Biochemist: What are we starting from, and how does it sit?

The target, a DUF5071 domain-containing protein from Hymenobacter: MRTLTHLLESIEHSFTAEQERKALQLFDALSEAQIEELTSTQYVKSWQAGLVMRHLPVSRLVPYAAPLLVHLQDLNWPAAPYVADVLVAMGAPIVPALRRVFATDPNDGIWIINLIYNVIQRWEAPLARLLEAELIGYVRYAAPEGESIAALEALQRLLPTEEHRQLYDFLREAYEHNAALLGELREAFDCE

The starting design, a 63-residue minibinder: MRFIRRFIRELERGSPSFEDYEENYDLRRELRRYLSRQEIRVIRTYLRRGQYDPVYRILIKLF

Predicted structure:
């Protein structure tokens, strides 16, 4: 068992649940260096890597929250759905890494949309509220893509109704000359 | 999935515009039956950018 790639390739999609369970147990002995490699972007296209990461104790993966967040840049990547489950399970320890992404890449709307829906919206409100300021910041940015609308959706359960309505009105006004975004905003918040 | 299959063929041929997508109400209604709000928002964003391959890859997973 010399390389992580070789180990991962031993898992086949045709395995029975029992064969899969036994194969996954072999990964319980991975070294910390192998965990660092497993969580790297080298394996975003490996569904086997995703499966292994979801199997492993979350505590072993927490140090690698930043590269795991990168896995959600494209949910077409085979590992991405598994990594989303892992990130949700980690909870509060990943908040500093999430804040860093929100602060440094305002032009990657797809990544932000994916993080909001697949991580933040899957958390209970007290945990999601740790990102309230960042979500409000995205609404106020009035992005030219859908991430500001996604942020406003996430804020609905976090903010008082009046404060949420004020942010909605802000976006409606900011988008008044962009029929497509205005329509998208209305579709997201049609409360009738 | 008649409308989704037709759109996939349009993507394979290379040129649906964002405006054509926005006016295709039958397609958009059909998409809401099979895709999440997140997936639809991502598709809309890719189409707005003119990035068709990621949209194709999302849609072919339905088959």
């Amino acid at each position: 068992m010399r390389t992580l790639t070789h180990l991962l390739e031993s898992i086949e999609h045709s395995f029975t649940a029992e064969q899969e369970r036994k194969a996954l147990q072999l990964f319980d002995a991975l070294s910390e260096a192998q965990i660092e490699e497993l969580t790297s972007t080298q394996y975003v296209k490996s569904w086997q890597a995703g499966l292994v990461m979801r199997h492993l104790p979350v505590s072993r993966l927490v140090p690698y929250a930043a590269p795991l967040l990168v896995h959600l840049q494209d949910l077409n990547w085979p590992a991405a759905p598994y990594v989303a489950d892992v990130l949700v399970a980690m909870g509060a320890p990943i908040v500093p890494a999430l804040r860093r992404v929100f602060a440094t890449d305002p032009n990657d709307g797809i990544w932000i949309i994916n993080l909001i829906y697949n991580v933040i919206q899957r958390w209970e409100a007290p945990l999601a509220r740790l990102l309230e300021a960042e979500l409000i910041g995205y609404v106020r940015y009035a992005a030219p893509e859908g991430e500001s609308i996604a942020a406003l959706e996430a804020l609905q359960r976090l903010l008082p109704t009046e404060e949420h309505r004020q942010l909605y009105d802000f976006l409606r006004e900011a988008y008044e000359h962009n029929a497509a975004l205005l329509g998208e905003l209305r579709e997201a918040f049609d409360c009738e | 999935m008649r409308f989704i299959r037709r759109f996939i063929r349009e993507l394979e041929r290379g040129s649906p515009s964002f405006e054509d997508y926005e006016e295709n109400y039958d397609l958009r209604r059909e998409l809401r039956r099979y895709l999440s709000r997140q997936e639809i928002r991502v598709i809309r964003t890719y189409l707005r950018r003119g990035q068709y391959d990621p949209v194709y890859r999302i849609l072919i997973k339905l088959f």

Structural biologist: Every structure and effect on binding here is computed, not measured. The binder's fourth helix lies across the target's Ile110, Ile113 and Tyr117, with arginines reaching the acidic Glu145, Glu153, Glu184 and Glu187. Residues we number up to 63 are the binder's; higher ones are the target's. Each round alters the incumbent, the best design yet, and is judged against it.

Biochemist: The first round is Arg48Lys. In the fourth helix, Arg48 forms a salt bridge with Glu184. Can lysine stand in?

Structural biologist: The change is predicted to be very harmful, and no reliable complex emerges. Lysine keeps the charge, so arginine's longer reach and broad hydrogen-bonding tip probably matter here.

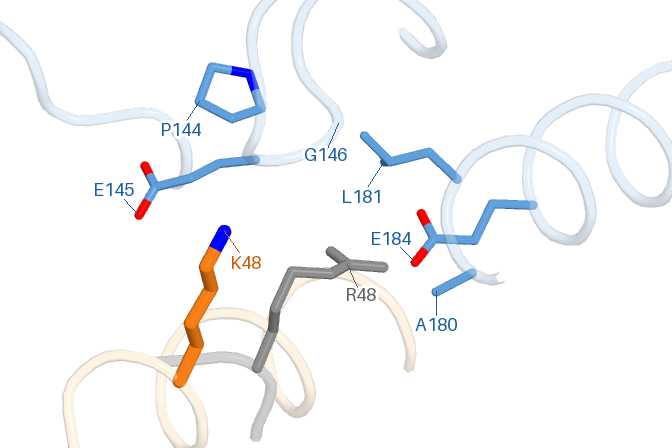
Arg48Lys near Glu145 and Glu184, with the old side chain gray, the new one orange and target residues blue. In every panel, a dashed line is a polar contact in that particular model; the description keeps to bonds found in a majority of the models.

Biochemist: What about Val42Ile + Lys61Glu? Val42, in the same helix, rests on Ile110 and Ile113, while Lys61, in the fifth, grazes Leu75 and Asn76.

Structural biologist: This is expected to be a much weaker binder. Its placement is uncertain, and the round cannot separate the extra bulk from the charge reversal.

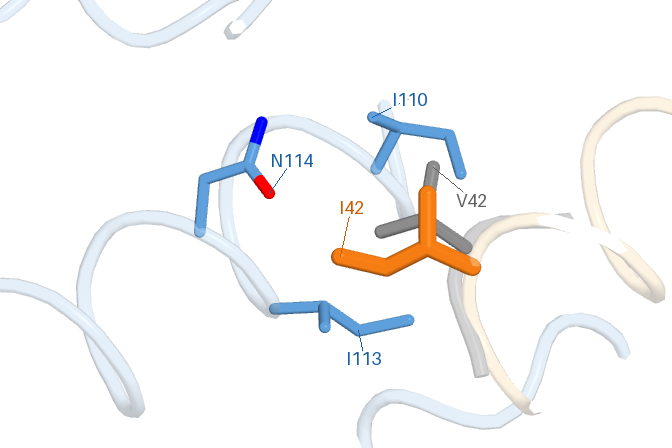
Val42Ile with the target's Ile110, Ile113 and Asn114.

Biochemist: Glu22, in the second helix, only brushes Ala180. How does Glu22Phe fare?

Structural biologist: It is predicted to be harmful. The ring lies against Ala179 and Ala180, but Glu187 trades Arg28 for Arg32 as a partner, and Arg41 stops nestling against Glu184. The added hydrophobic contact may come at the cost of the arginines' fit.

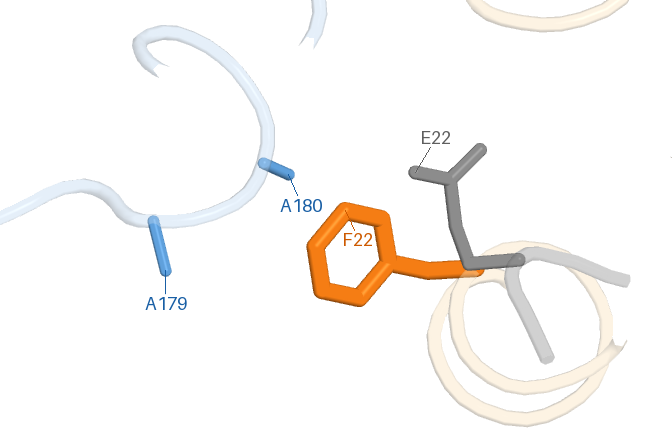
Glu22Phe beside the target's Ala179 and Ala180.

Biochemist: And Val42Ile alone, where valine meets Ile110 and Ile113?

Structural biologist: We expect a far weaker binder. Isoleucine touches the same residues, but Arg41 loses Ile113. In these surroundings, the extra methyl group may crowd its neighbor.

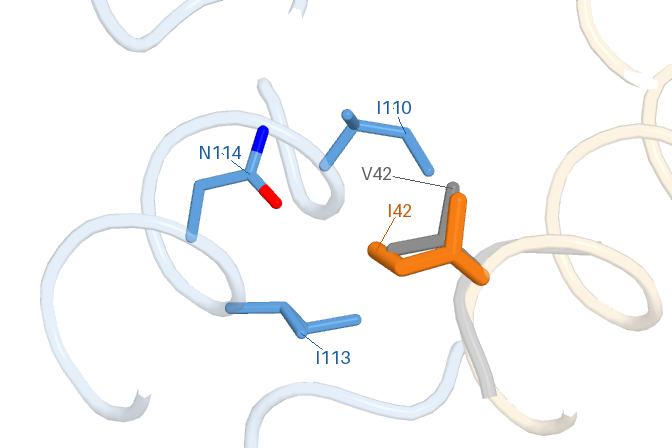
Val42Ile facing the target's Ile110 and Ile113.

Biochemist: Gln38, in the fourth helix, hydrogen-bonds to Asn114 and leans on Tyr117. What does Gln38Ser do?

Structural biologist: That is predicted to be helpful, and it becomes the incumbent. Serine keeps Tyr117 and hydrogen-bonds to Asn118 instead. Arg41 settles against Tyr117 and Arg32 pairs with Glu187, although Arg41's packing with Glu184 and Arg57's with Asn76 lapse. A shorter polar side chain may let the helix seat better.

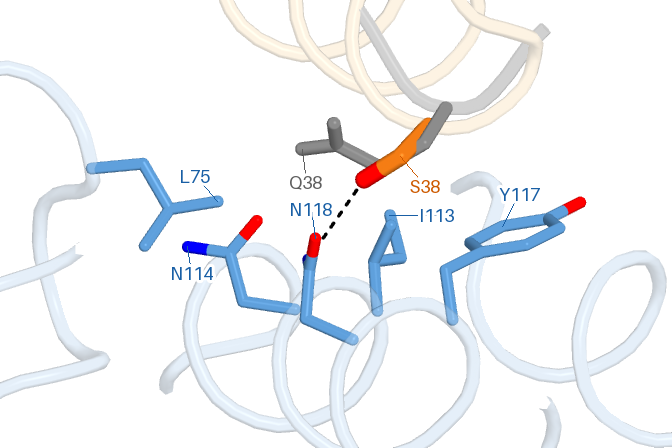
Gln38Ser among the target's Asn114, Tyr117 and Asn118.

Biochemist: Next is Asp53Glu, at a fifth-helix position with no lasting target contact.

Structural biologist: It is predicted to be harmless, with no real gain, so the incumbent stays. Glutamate also stays clear of the target, though Arg57 regains Asn76. An exposed acid presumably has room to lengthen.

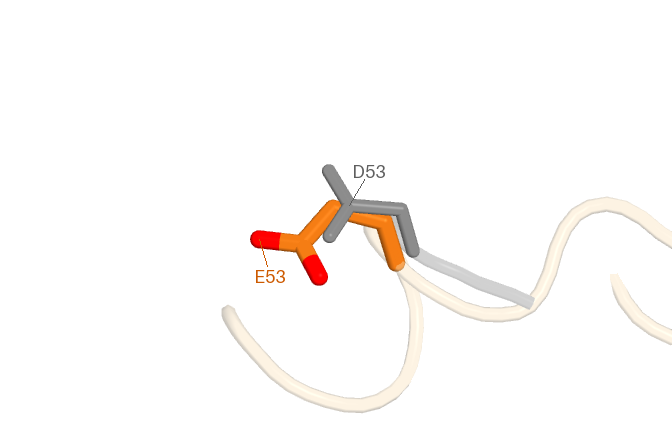
Asp53Glu, with no target residue close enough to draw.

Biochemist: What of Phe18Leu + Tyr46Asp? Phe18, in the second helix, covers Ala180, and Tyr46, in the fourth, lies on Ile110.

Structural biologist: Together they are predicted to be severely harmful, leaving no trustworthy arrangement to inspect. A charge beside hydrophobic Ile110 could be costly, but so could losing the ring at 18.

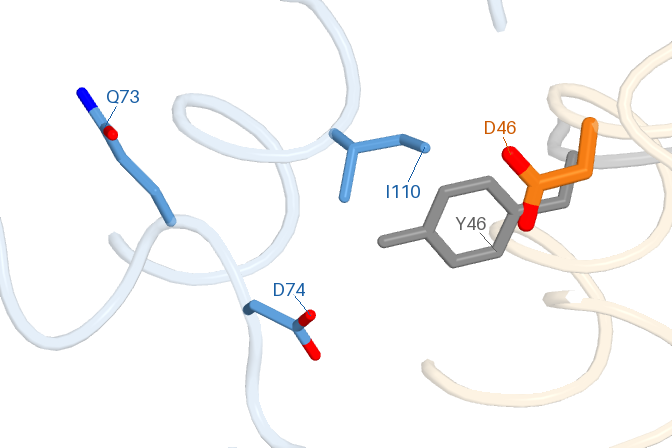
Tyr46Asp near the target's Gln73, Asp74 and Ile110.

Biochemist: Thr45, in the fourth helix, sits against Ile110 and Glu145. How about Thr45Val?

Structural biologist: The swap is predicted to be harmless, about level with the incumbent, and is not kept. Valine holds the same contacts. Arg41 shifts from Gly146 to Ile149, Val42 loses Ile113, and Arg49 loses a salt bridge to Asp108. Threonine's compact shape seems to count more than its hydroxyl.

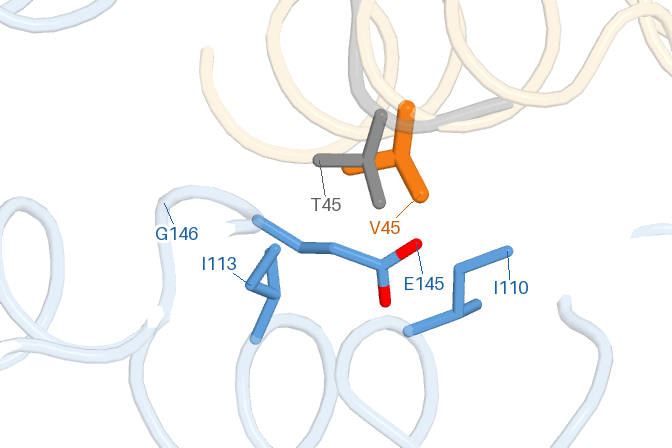
Thr45Val with the target's Ile110, Ile113, Glu145 and Gly146.

Biochemist: Then Arg37Ile + Pro54Ile? From the fourth helix, Arg37 pairs with Glu153 and hydrogen-bonds to the Ala188 backbone. In the fifth, Pro54's backbone hydrogen-bonds to Asn76.

Structural biologist: A much weaker binder is expected, with no dependable docking. Isoleucine cannot make arginine's polar links, though replacing proline might also reshape the fifth helix.

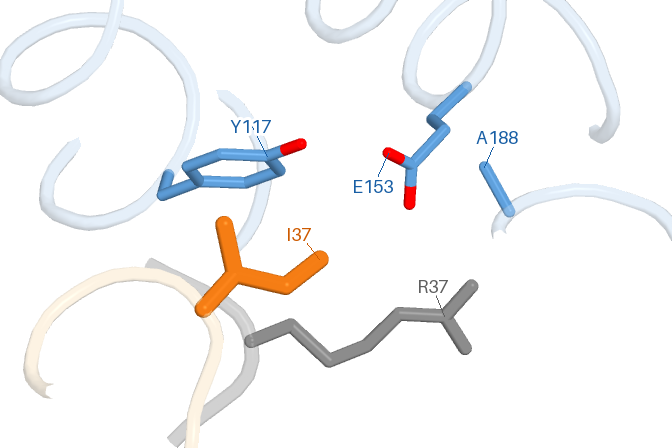
Arg37Ile near the target's Tyr117, Glu153 and Ala188.

Biochemist: Now Ser38Asn + Arg44Glu. Ser38 contacts Tyr117 and Asn118; Arg44, farther along that helix, lies against Glu184 and bridges to Glu187.

Structural biologist: The pair is predicted to be very harmful, and the binder finds no convincing position. An acid facing those glutamates should be repelled, which makes Arg44Glu the likelier cause, though it is not isolated.

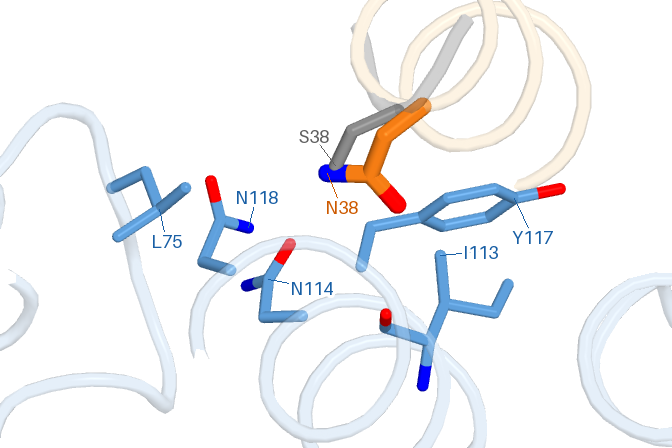
Ser38Asn near Asn114, Tyr117 and Asn118, with the variant laid onto the earlier design's pose.

Biochemist: What about Asp20Glu + Ser36Thr? Neither Asp20, in the second helix, nor Ser36, in the loop before the fourth, steadily touches the target.

Structural biologist: This is expected to be a stronger binder, and both changes go forward. The new residues also stay off the target, while Arg41 recovers its packing with Glu184. Direct contacts don't explain the gain; an effect on the binder's own shape is possible.

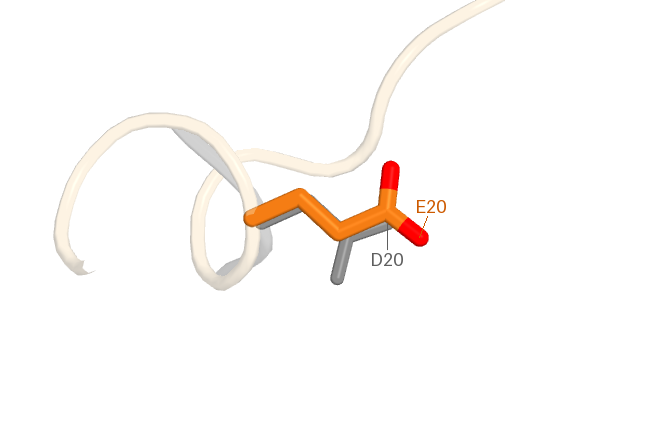
Asp20Glu, with no target residue near enough to show.

Biochemist: And Glu22Asp + Arg44Gln? Glu22 skims Ala180, and Arg44 has Glu184 and its salt bridge to Glu187.

Structural biologist: They are predicted to be strongly harmful. Asp22 loses touch with the target. Gln44 keeps Glu184 but offers Glu187 only a hydrogen bond. Thr45 and Arg48 gain hydrogen bonds to the Glu145 backbone, while Arg41 loses packing with Gly146 and Glu184. Lost positive charge is a plausible cause, though Asp22 may contribute.

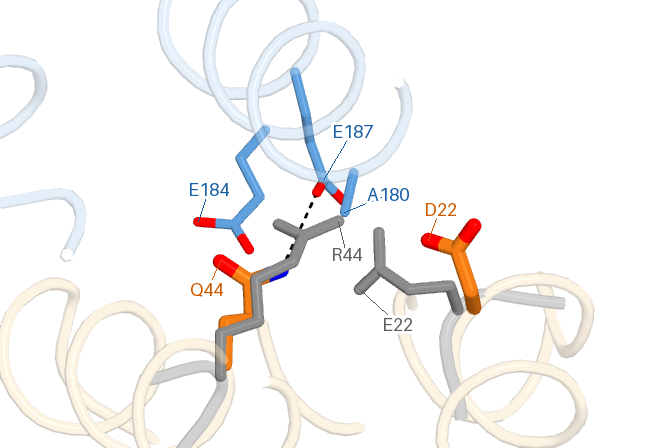
Arg44Gln + Glu22Asp with the target's Ala180, Glu184 and Glu187.

Biochemist: What happens with Ser38Asn + Val42Ile? Ser38 meets Tyr117 and Asn118, and Val42 meets Ile110 and Ile113.

Structural biologist: The combination is predicted to be helpful and becomes the incumbent. Asn38 hydrogen-bonds to Asn114 as well as Asn118 and keeps Tyr117, while Ile42 retains valine's partners. Val42Ile alone was predicted to be very harmful alongside Gln38, so its effect appears to depend on context. Perhaps a shorter residue one turn away makes room, but positions 20 and 36 also differ now.

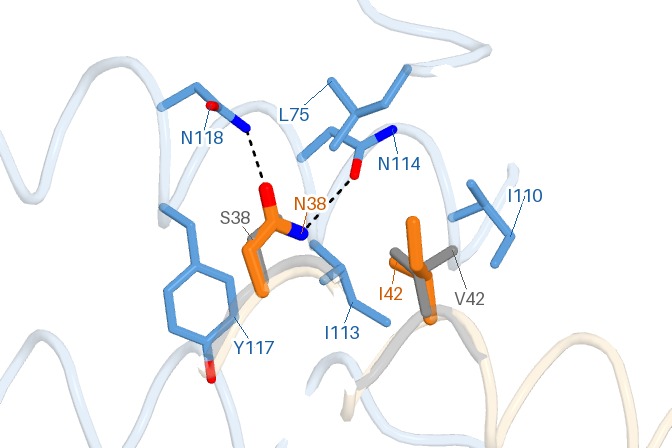
Ser38Asn + Val42Ile with the target's Ile110, Ile113, Asn114, Tyr117 and Asn118.

Biochemist: Consider Arg49His + Arg57Lys. Arg49, in the fourth helix, forms salt bridges with Asp108 and Glu145; Arg57, in the fifth, rests against Asn76.

Structural biologist: Expect a far weaker binder, sitting in a different orientation. His49 touches Ile110 and Glu145, hydrogen-bonding to the latter's backbone, and Lys57 just reaches Pro81. Short, mostly neutral histidine probably cannot replace the salt bridges, although either change could drive the shift.

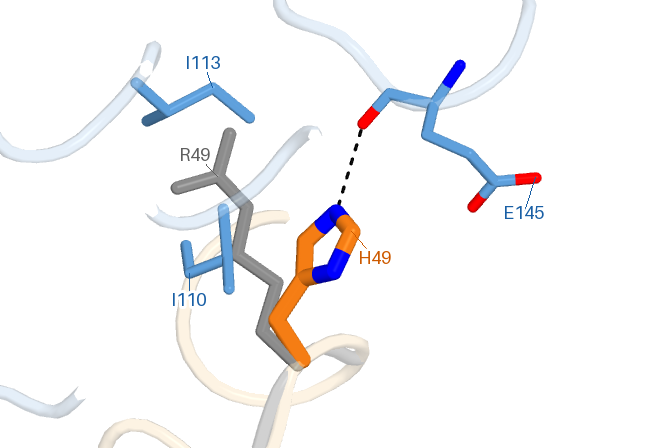
Arg49His near Ile110, Ile113 and Glu145, with the old binder laid onto the new pose.

Biochemist: How about Asn38Arg + Thr45Phe? Asn38 engages Asn114, Tyr117 and Asn118, and Thr45 lies against Ile110 and Glu145.

Structural biologist: That is predicted to be very harmful, and the binder docks differently. Arg38 pairs with Glu153, while Phe45 meets Ile113, Tyr117, Gly146 and Glu184. Those were Arg41's partners, which suggests that one or both larger side chains cannot fit the earlier arrangement.

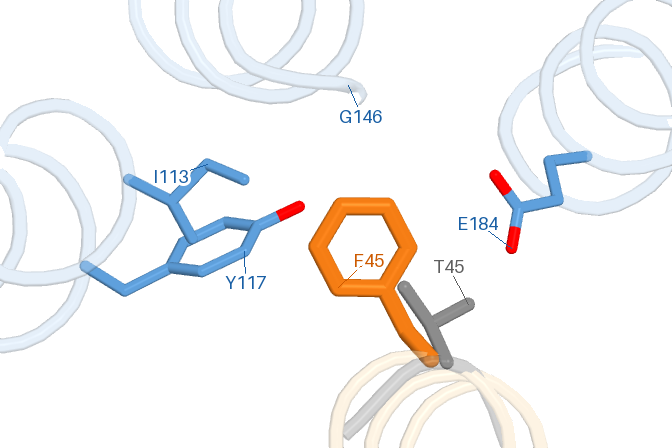
Thr45Phe among Ile113, Tyr117, Gly146 and Glu184, with the old binder laid onto the new pose.

Biochemist: What about Glu22Arg + Arg48Phe, where Glu22 lightly contacts Ala180 and Arg48 pairs with Glu184?

Structural biologist: The result is expected to be a much weaker binder, with no credible bound structure. Phenylalanine cannot form a salt bridge, and even lysine was a poor substitute at 48, so I suspect that change. Arg22's share is unknown.

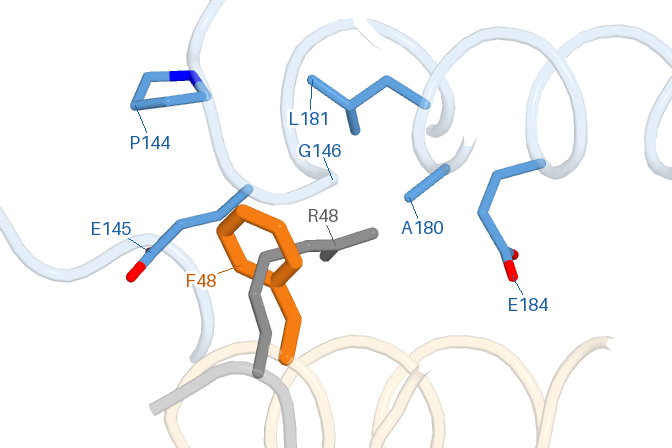
Arg48Phe near the target's Glu145, Leu181 and Glu184.

Biochemist: And Phe18Tyr + Arg37Tyr? Phe18 lies on Ala180; Arg37 contacts Tyr117, Glu153 and the Ala188 backbone.

Structural biologist: These are predicted to be highly harmful. Tyr18 keeps Ala180 and hydrogen-bonds to Glu184, but Tyr37 holds nothing steadily. Glu22 comes close to the like-charged Glu184, Asn38 loses Asn114, and Arg41 trades packing with Gly146 and Glu184 for Ile149. Thr45 gains a hydrogen bond to the Glu145 backbone. Losing Arg37 may loosen the helix, though Tyr18 could also disturb it.

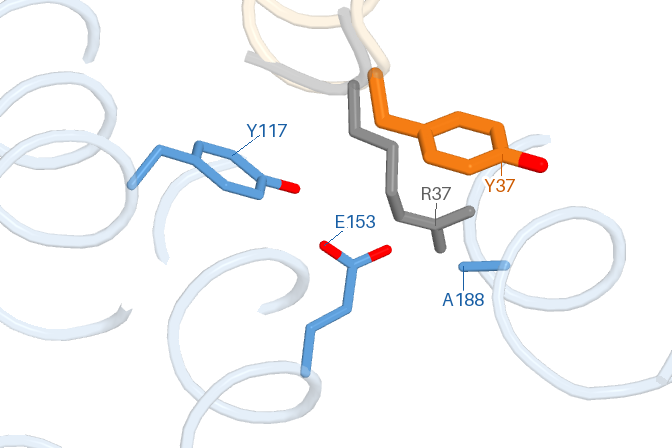
Arg37Tyr near the target's Tyr117, Glu153 and Ala188.

Biochemist: Which design comes out on top?

Structural biologist: The one carrying Asp20Glu + Ser36Thr + Gln38Asn + Val42Ile. It is expected to be a much stronger binder than the start, and its interface is modelled with confidence.

Its sequence: MRFIRRFIRELERGSPSFEEYEENYDLRRELRRYLTRNEIRIIRTYLRRGQYDPVYRILIKLF

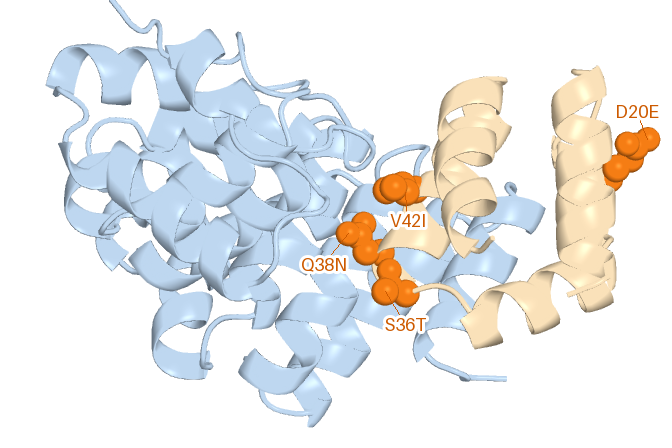
The whole final complex, with the target pale blue, the binder pale orange and side chains that differ from the start as orange spheres.

Biochemist: So what does this target want from a binder?

Structural biologist: The predictions favor a helix with a hydrophobic center and arginines around it: Arg37 for Glu153, Arg44 for Glu187, Arg48 for Glu184, and Arg49 for Asp108 and Glu145. Only Arg48 has its importance shown by a lone change. Arg41, never varied, spans Ile113, Tyr117, Glu153 and Glu184.

Position 38 suits a short polar residue facing Asn114 and Asn118. Over Ile110, the predictions favor a branched hydrophobe at 42, with isoleucine only in suitable surroundings such as the design with Asn38, and compact threonine or valine at 45. Tyr46 completes that patch, and Phe18 covers Ala180.

They argue against replacing those arginines, even with lysine at 48, and against phenylalanine at 22. With less certainty, since the changes came in pairs, they also discourage acids at 44 or 46 and bulky residues at 38 or 45.